Interviewer: The target is a beta/gamma crystallin-related protein from Nostoc.

Target sequence: MSNINNQTQDLYSIELVQDVDHEAAATVSGGALILWSGFNATGGRRFITGADRNLGRSPGVSNFNNVASSYRVTLGQRWAAYTGFNFTGTRFVLSSSTLRNFAGIRNNTISSVRRIS

Starting minibinder: HLSEDEKILIIALRIARYLKRKDPDSDFEVSIYAPDPSSGKPPKLSVRIYNAKKGKYIYITATLEELLALADELEEELEEEEEEEEQ

Here is the predicted structure of the unmutated complex.
């Protein structure tokens, strides 16, 4: 067993909110955007479950800013991809549940993403 | 038989479900990076969790096996809480 326990302590420190409807909370989870650094789902991958405001920031990971070349959305979700950090710049809607390549000016320009539905 | 990508998706979704259950008023950004499987590099995955309401980050770097074990632990905790609340 590796040293993951030291890295997860902050995760376990989040307090339980006792008045939360657990059934409603369970029904809002799910779905992700998957980004690949290469076309046709090749290369490194980023799995994102709500938003990522700075694809260039991740510990132990090379900069994923301006690298995404293919994508897929799960569960029929719609996502916005942006050419700037913090959901700024040119906005593209991503909604394909099947693999798609970014084409033309969209390739290697994505800096942030977030789910819109 | 689940592929590596399907396992990583499960990990990401279970972390997101756990966080939303623990703090439903927050907006969590859960992102997992997996290196190119053909690169020959060690298979450490990088998890970043950002709580946009509080401005706080949690970072985890671990193997797929360690993250699968974590995801199982988080799901078990949620199941125990659901059973206690139904009583």
């Amino acid at each position: 067993m590796s040293n993951i326990n030291n890295q997860t302590q902050d995760l376990y420190s989040i307090e339980l909110v006792q008045d939360v409807d657990h059934e409603a909370a369970a029904t809002v989870s799910g779905g992700a955007l998957i980004l690949w650094s290469g076309f046709n789902a090749t290369g490194g991958r980023r799995f994102i479950t709500g938003a990522d405001r700075n694809l260039g920031r991740s510990p132990g990971v090379s900069n994923f800013n301006n690298v995404a070349s293919s994508y897929r959305v799960t569960l029929g979700q719609r996502w916005a991809a942006y050419t700037g950090f913090n959901f700024t710049g040119t906005r593209f809607v991503l909604s394909s549940s099947t693999l798609r390549n970014f084409a033309g000016i969209r390739n290697n320009t994505i800096s942030s993403v977030r789910r819109i539905s | 038989h689940l592929s590596e990508d399907e396992k990583i998706l499960i990990i990401a979704l279970r972390i997101a479900r756990y966080l939303k259950r623990k703090d439903p008023d927050s907006d969590f950004e859960v992102s997992i990076y997996a290196p190119d499987p053909s690169s020959g590099k060690p298979p450490k995955l990088s998890v970043r969790i950002y709580n946009a309401k509080k401005g706080k980050y949690i970072y985890i770097t671990a193997t797929l096996e360690e993250l699968l074990a974590l995801a199982d632990e988080l799901e078990e905790e949620l199941e125990e809480e659901e059973e206690e609340e139904e009583q």

Designer: Every structure and outcome here comes from computation rather than experiment.

Interviewer: Y50, on the binder's second strand, rests against target R53. Is predicted binding diminished in the Y50→E design?

Designer: Yes, diminished. Glutamate finds no lasting partner, the binder shifts, and its E29 loses a hydrogen bond to the backbone of R53. That arginine apparently gains more from a ring to lie against than from another acid nearby.

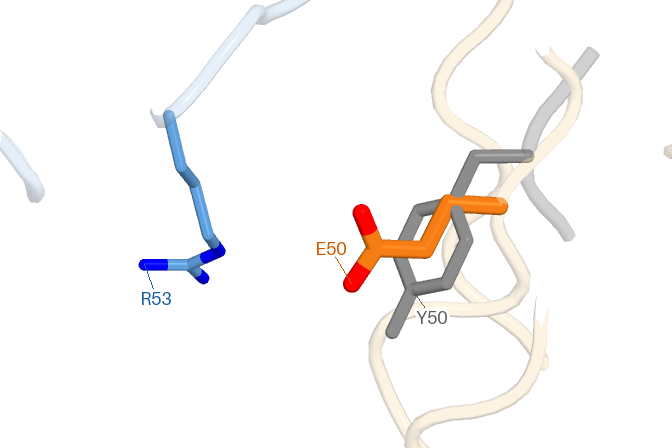
Y50→E beside target R53, with the old side chain gray, the new one orange and target residues blue. In every panel, a dashed line is a polar contact in that particular model; only those that persist from model to model count as bonds in the text.

Interviewer: On the same strand, S46 hydrogen-bonds to the backbone of target P59. What happens to modelled binding with S46→H?

Designer: It's roughly unchanged. Histidine leans on P59 instead, perhaps making up for the lost bond. The starting design remains the incumbent, our best so far.

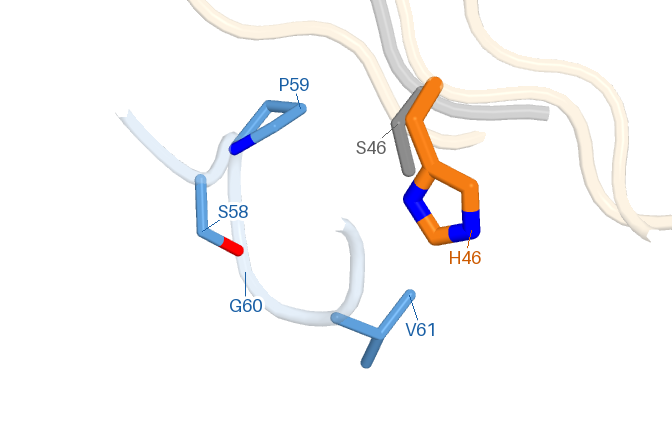
S46→H with target S58, P59, G60 and V61.

Interviewer: E4, in the first helix, forms a salt bridge with target R45. I need a binder at least as good as the incumbent. Does E4→K clear that bar?

Designer: It's predicted to match it, so we keep the incumbent. Lysine only grazes R45, which suggests this bridge is dispensable.

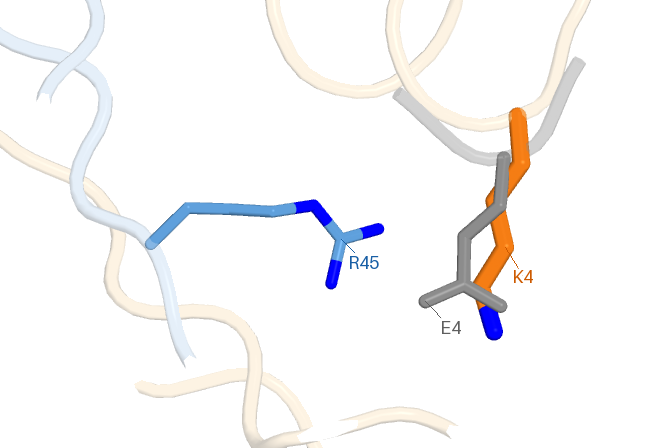
E4→K near target R45.

Interviewer: In that helix, D5 also pairs with target R45, and both D5 and I8 touch target F47. E85, in the second helix, has no regular partner. Would dropping D5→T/I8→L/E85→A from the panel mean missing a better binder?

Designer: No, drop it; predicted binding declines sharply. Threonine and leucine still reach F47, but position 5 no longer pairs with R45. That may matter, though the replacements can't be judged separately.

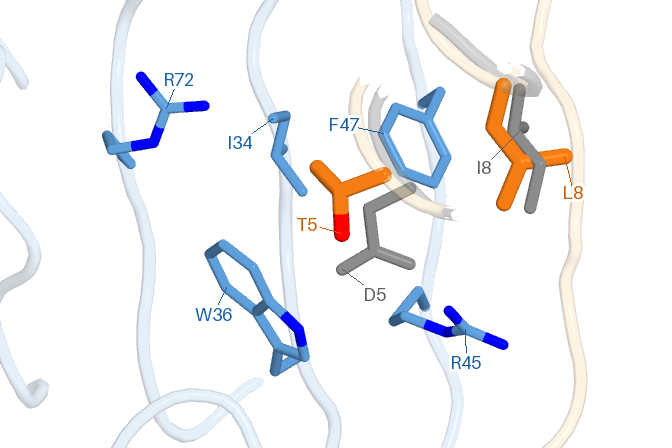
D5→T/I8→L with target residues including R45 and F47.

Interviewer: K22, late in the first helix, just brushes target E15. True or false: K22→M would outperform the incumbent.

Designer: False, the predictions tie. Methionine brushes target I14 instead, so this position seems peripheral.

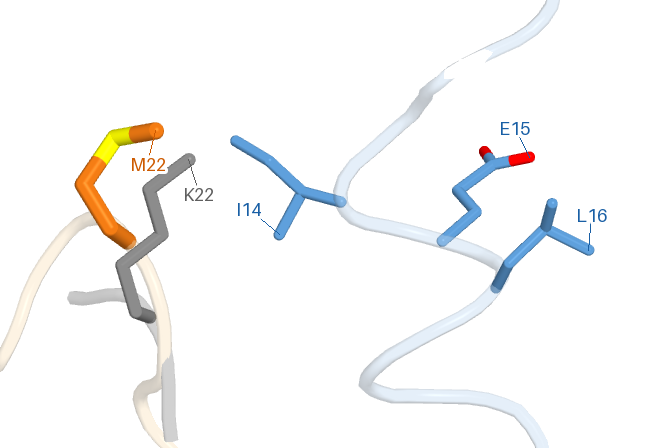
K22→M near target I14, E15 and L16.

Interviewer: First-strand E29 touches target A51 and holds target R53 by a salt bridge and a hydrogen bond. P37, in a loop, lies against target R45, and second-helix E73 hydrogen-bonds to target Y12. Would ordering E29→Y/P37→T/E73→M give me a better binder?

Designer: No, a much worse one is predicted. The binder shifts, tyrosine settles on target G50 and A51, threonine hardly reaches R45, and methionine has no stable contact. The combined losses probably hurt, but no single culprit emerges.

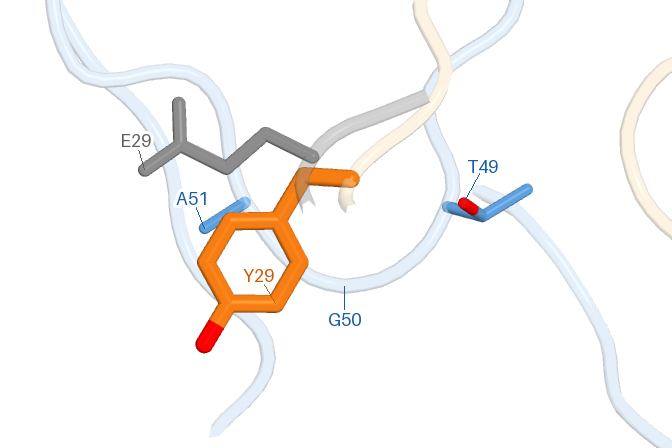
E29→Y with target T49, G50 and A51.

Interviewer: Back to first-helix I8, against target F47. Is modelled binding diminished by I8→R?

Designer: Yes, greatly. Arginine still touches F47 but brings positive charge close to target R45. The binder moves, and its E4 and Y33 lose hold of R45. Repulsion at a hydrophobic contact is a likely cause.

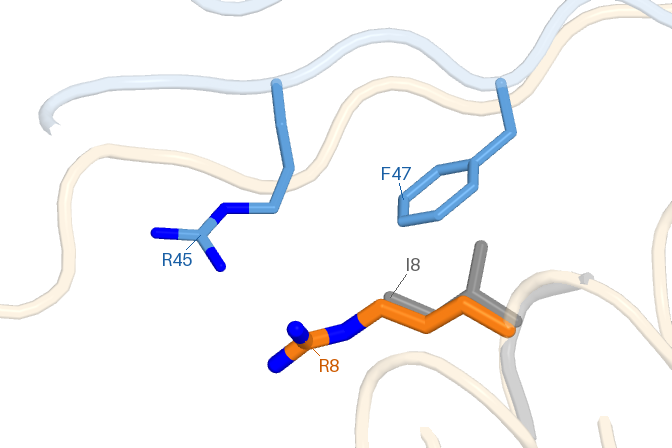
I8→R with target R45 and F47.

Interviewer: E29 grips target R53, neighboring V30 pairs backbones with target T49, and second-helix E66 skims target I4. What happens with E29→D/V30→T/E66→A?

Designer: Predicted binding stays about level. Aspartate gives up R53 but hydrogen-bonds to the backbone of target A51, threonine preserves the pairing, and alanine makes no consistent contact. So the E29 salt bridge looks negotiable, at least in this combination.

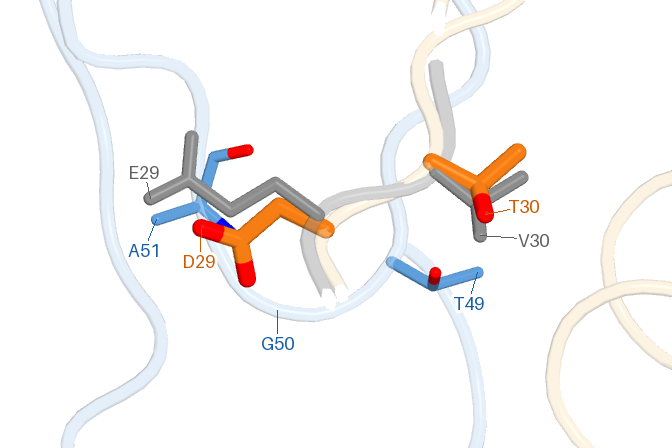
E29→D/V30→T with target T49, G50 and A51.

Interviewer: First-helix L9 only grazes target A32, F47 and T74. Loop residue D36 touches target G43, and second-helix A69 has no steady partner. Does L9→I/D36→E/A69→K at least match the incumbent?

Designer: Yes, it's predicted to surpass it, and it becomes the incumbent. The binder repositions, and isoleucine nestles against target G31, A32, I34 and F47. The longer glutamate adds a hydrogen bond to the G43 backbone, while lysine skims target L16. Snugger hydrophobic packing and the added bond are plausible reasons, though neither is isolated.

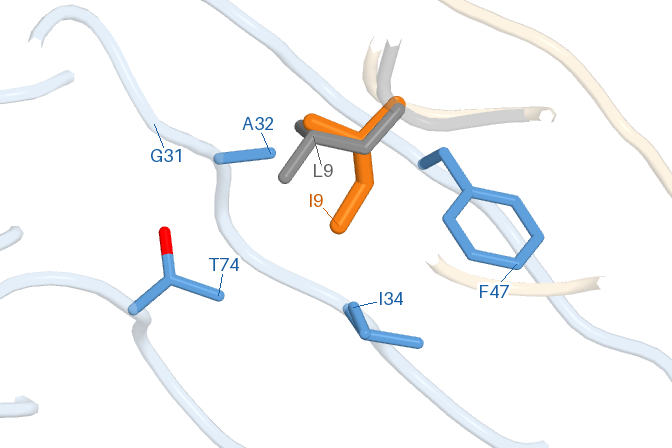
L9→I with target G31, A32, I34, F47 and T74.

Interviewer: E4 still pairs with target R45 in this incumbent. Would skipping E4→L mean missing a better binder?

Designer: No, it's expected to bind about the same. Leucine, like lysine earlier, hardly meets R45. Binder D5 may be enough of a partner for that arginine.

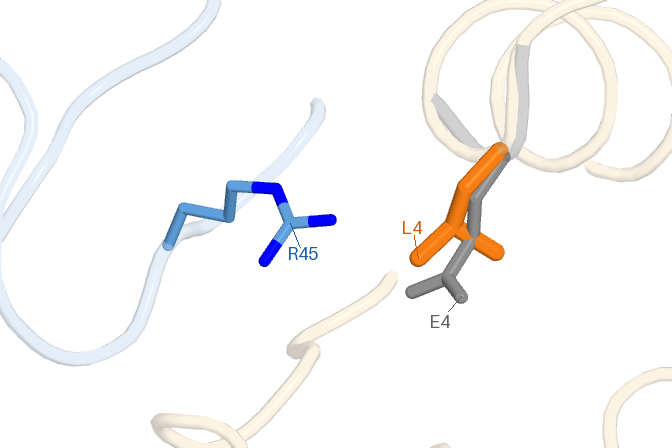
E4→L near target R45.

Interviewer: First-strand Y33 covers target G44, V61, S62 and F64. Third-strand Y59 rests on target P59, and second-helix L70 on target I4. True or false: Y33→K/Y59→R/L70→Q would outperform the incumbent.

Designer: False, it's predicted to underperform. Lysine lands against the like-charged target R46, arginine finds no lasting contact, and glutamine meets target I14 and L16. The binder shifts, and its R48 loses hydrogen bonds to the target backbone. Trading aromatic packing for positive charge may be costly, but the blame can't be divided.

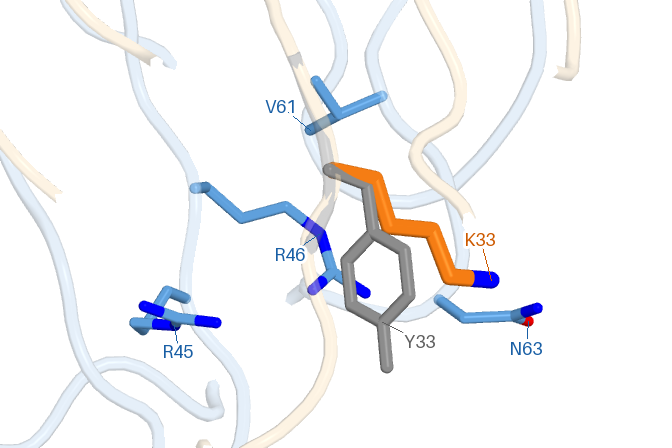
Y33→K with target R45, R46, V61 and N63.

Interviewer: D5 bridges to target R45 and touches target F47. Would ordering D5→Y alone get me a better binder?

Designer: No, a worse one, by prediction. Tyrosine lies against target I34 and F47 but abandons R45. The extra packing apparently can't replace that polar link.

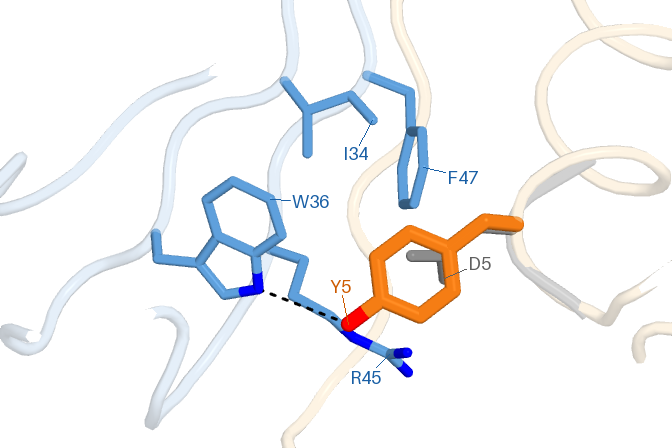
D5→Y with target I34, W36, R45 and F47.

Interviewer: L2, in the binder's opening loop, has no regular target contact. Is predicted binding diminished by L2→N?

Designer: No, it's about the same, although the binder shifts. Asparagine is equally unengaged, which probably explains the tie.

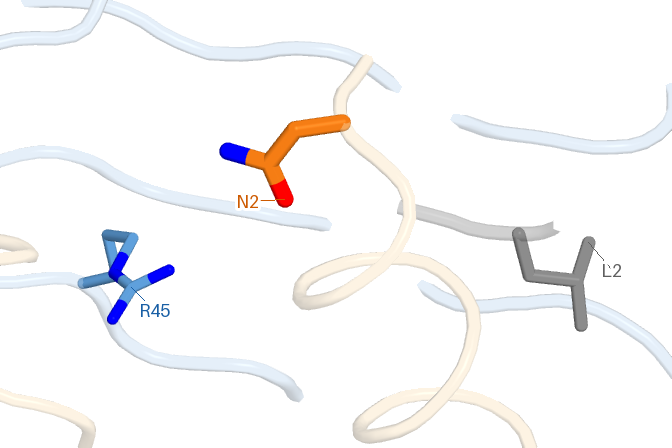
L2→N, shown with target R45.

Interviewer: First-strand I32 pairs its backbone with target F47. What happens with I32→T?

Designer: Nothing much, in the model. Threonine keeps the hydrogen bond, which uses only main-chain atoms, and like isoleucine it has a branched shape that suits strands.

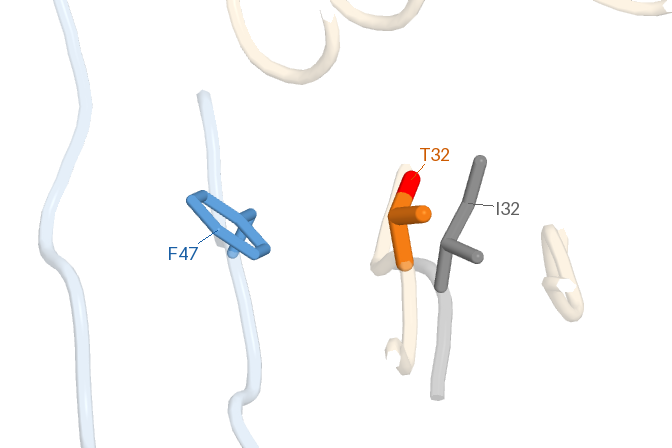
I32→T beside target F47.

Interviewer: Second-strand R48 forms a salt bridge with target D52, hydrogen-bonds to the backbones of target N54 and R57, and leans on R57. It also sits near the like-charged target R46. Does R48→K at least equal the incumbent?

Designer: Yes, its predicted binding is better, making it the new incumbent. Lysine keeps the bridge and both backbone partners and remains near R46, but stops leaning on R57. Its smaller tip may fit more easily between the arginines, though the contacts alone don't explain the gain.

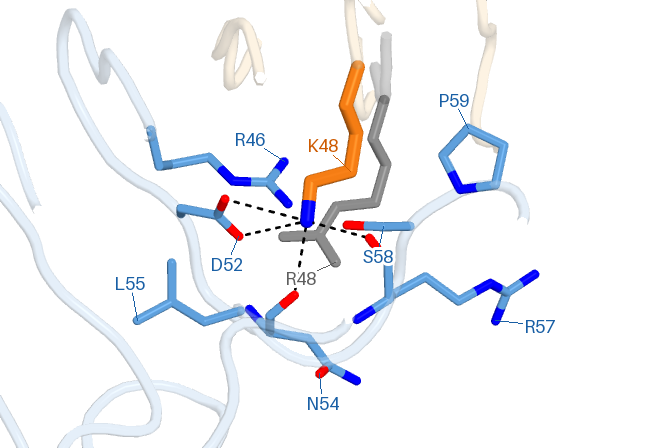
R48→K among target residues including R46, D52, N54 and R57.

Interviewer: D23, in the loop after the first helix, has no stable partner. If I leave out D23→H, do I miss a better binder?

Designer: No, predicted binding is similar. Histidine touches target I14 and hydrogen-bonds to its backbone, yet contacts at this edge seem to add little.

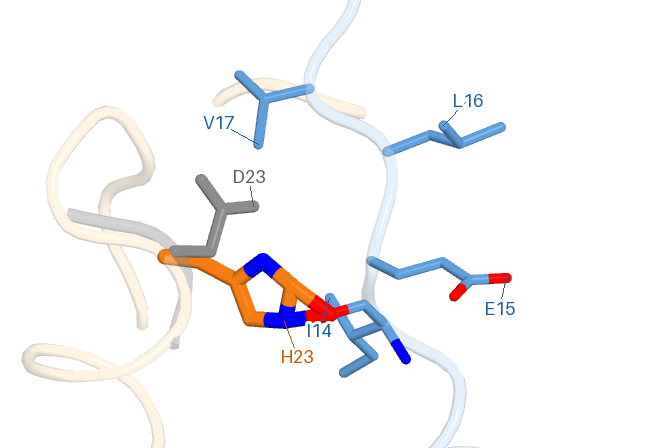
D23→H with target I14, E15, L16 and V17.

Interviewer: Consider D5 again, against target R45 and F47. True or false: D5→N would outperform the incumbent.

Designer: False, they're predicted to tie. Asparagine hydrogen-bonds to R45 and still touches F47. Threonine and tyrosine both lost that link, so a polar hold on R45 seems to matter more than the charge itself.

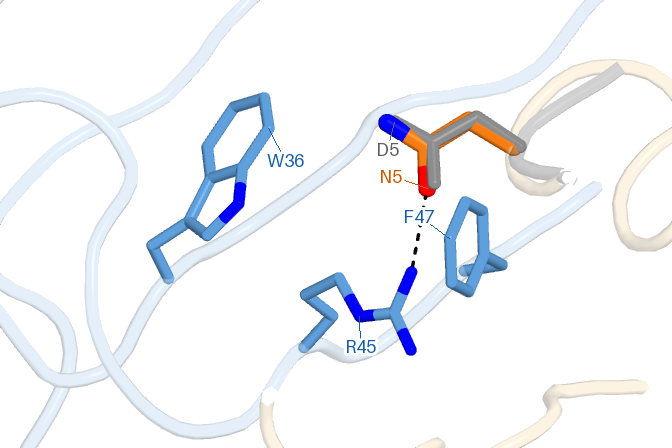
D5→N with target W36, R45 and F47.

Interviewer: First-helix L13 lies against target G30, G31 and T49. Neither I10 in that helix nor D72 in the second has a steady target contact. Would ordering I10→A/L13→H/D72→G give me a better binder?

Designer: No, the model suggests an equivalent one. Histidine stays on G30 and T49 and hydrogen-bonds to the G31 backbone, while alanine and glycine remain unengaged. The binder shifts, and its Y33 and A34 gain contact with target R45, perhaps offsetting contacts lost by its P35, E36 and P37.

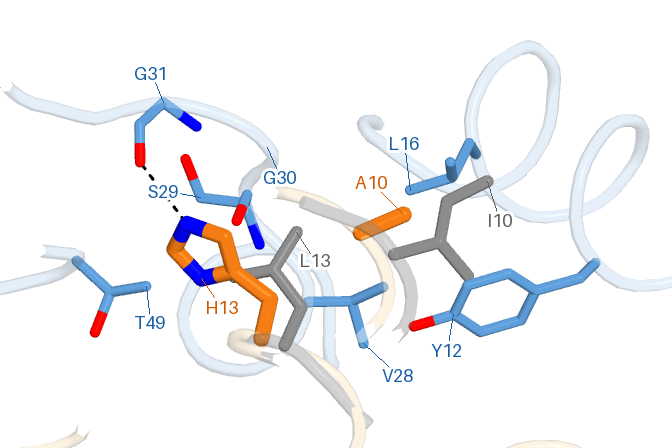
L13→H/I10→A with target residues including G30, G31 and T49.

Interviewer: Third-strand T61 has no lasting target contact in the incumbent. Is predicted binding diminished by T61→I?

Designer: No, it's essentially unchanged. The binder shifts, but isoleucine only skims target P59 and G60, probably too lightly to count.

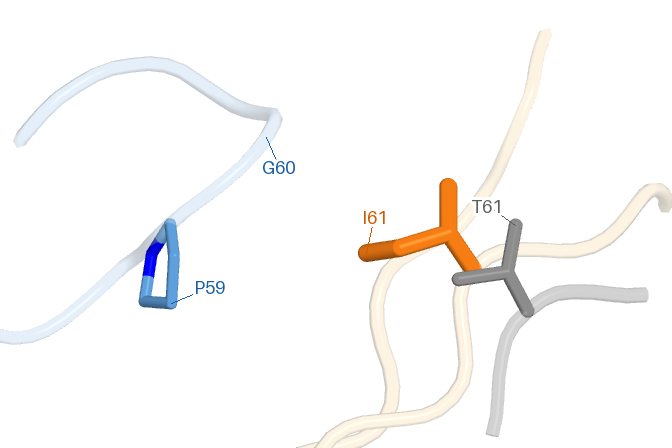
T61→I near target P59 and G60.

Interviewer: Which design comes out best overall?

Designer: The one carrying L9→I/D36→E/R48→K/A69→K. It's predicted to bind far better than the start, with a confidently modelled interface.

Final sequence: HLSEDEKIIIIALRIARYLKRKDPDSDFEVSIYAPEPSSGKPPKLSVKIYNAKKGKYIYITATLEELLKLADELEEELEEEEEEEEQ

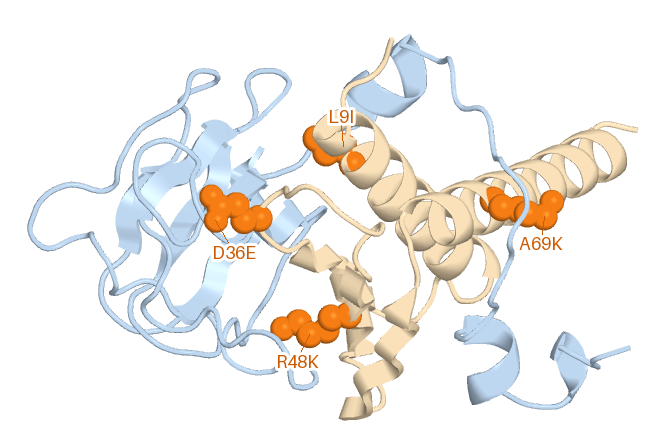
The final complex, with the target pale blue, the binder pale orange and side chains that differ from the start as orange spheres.

Interviewer: What does this target want from a binder?

Designer: The predictions favor a strand that pairs through binder V30, I32 and A34 with the backbones of target T49, F47 and R45. Threonine is tolerated at 30 and 32. Alongside, they favor hydrophobic side chains at binder 8 and 9 against target F47, and aspartate or asparagine at 5 to hold target R45.

At binder 48, lysine is preferred to arginine for engaging target D52 and the nearby backbone. Tyrosine at 50 suits target R53. Less certainly, since they changed only in groups, keep the tyrosines at 33 and 59, an acid at 29, and I9 with E36 and K69.

Binder positions 2, 4, 22, 23, 46 and 61 look permissive. The predictions argue against arginine at 8, tyrosine at 5 and glutamate at 50, and more tentatively against lysine at 33 beside target R46.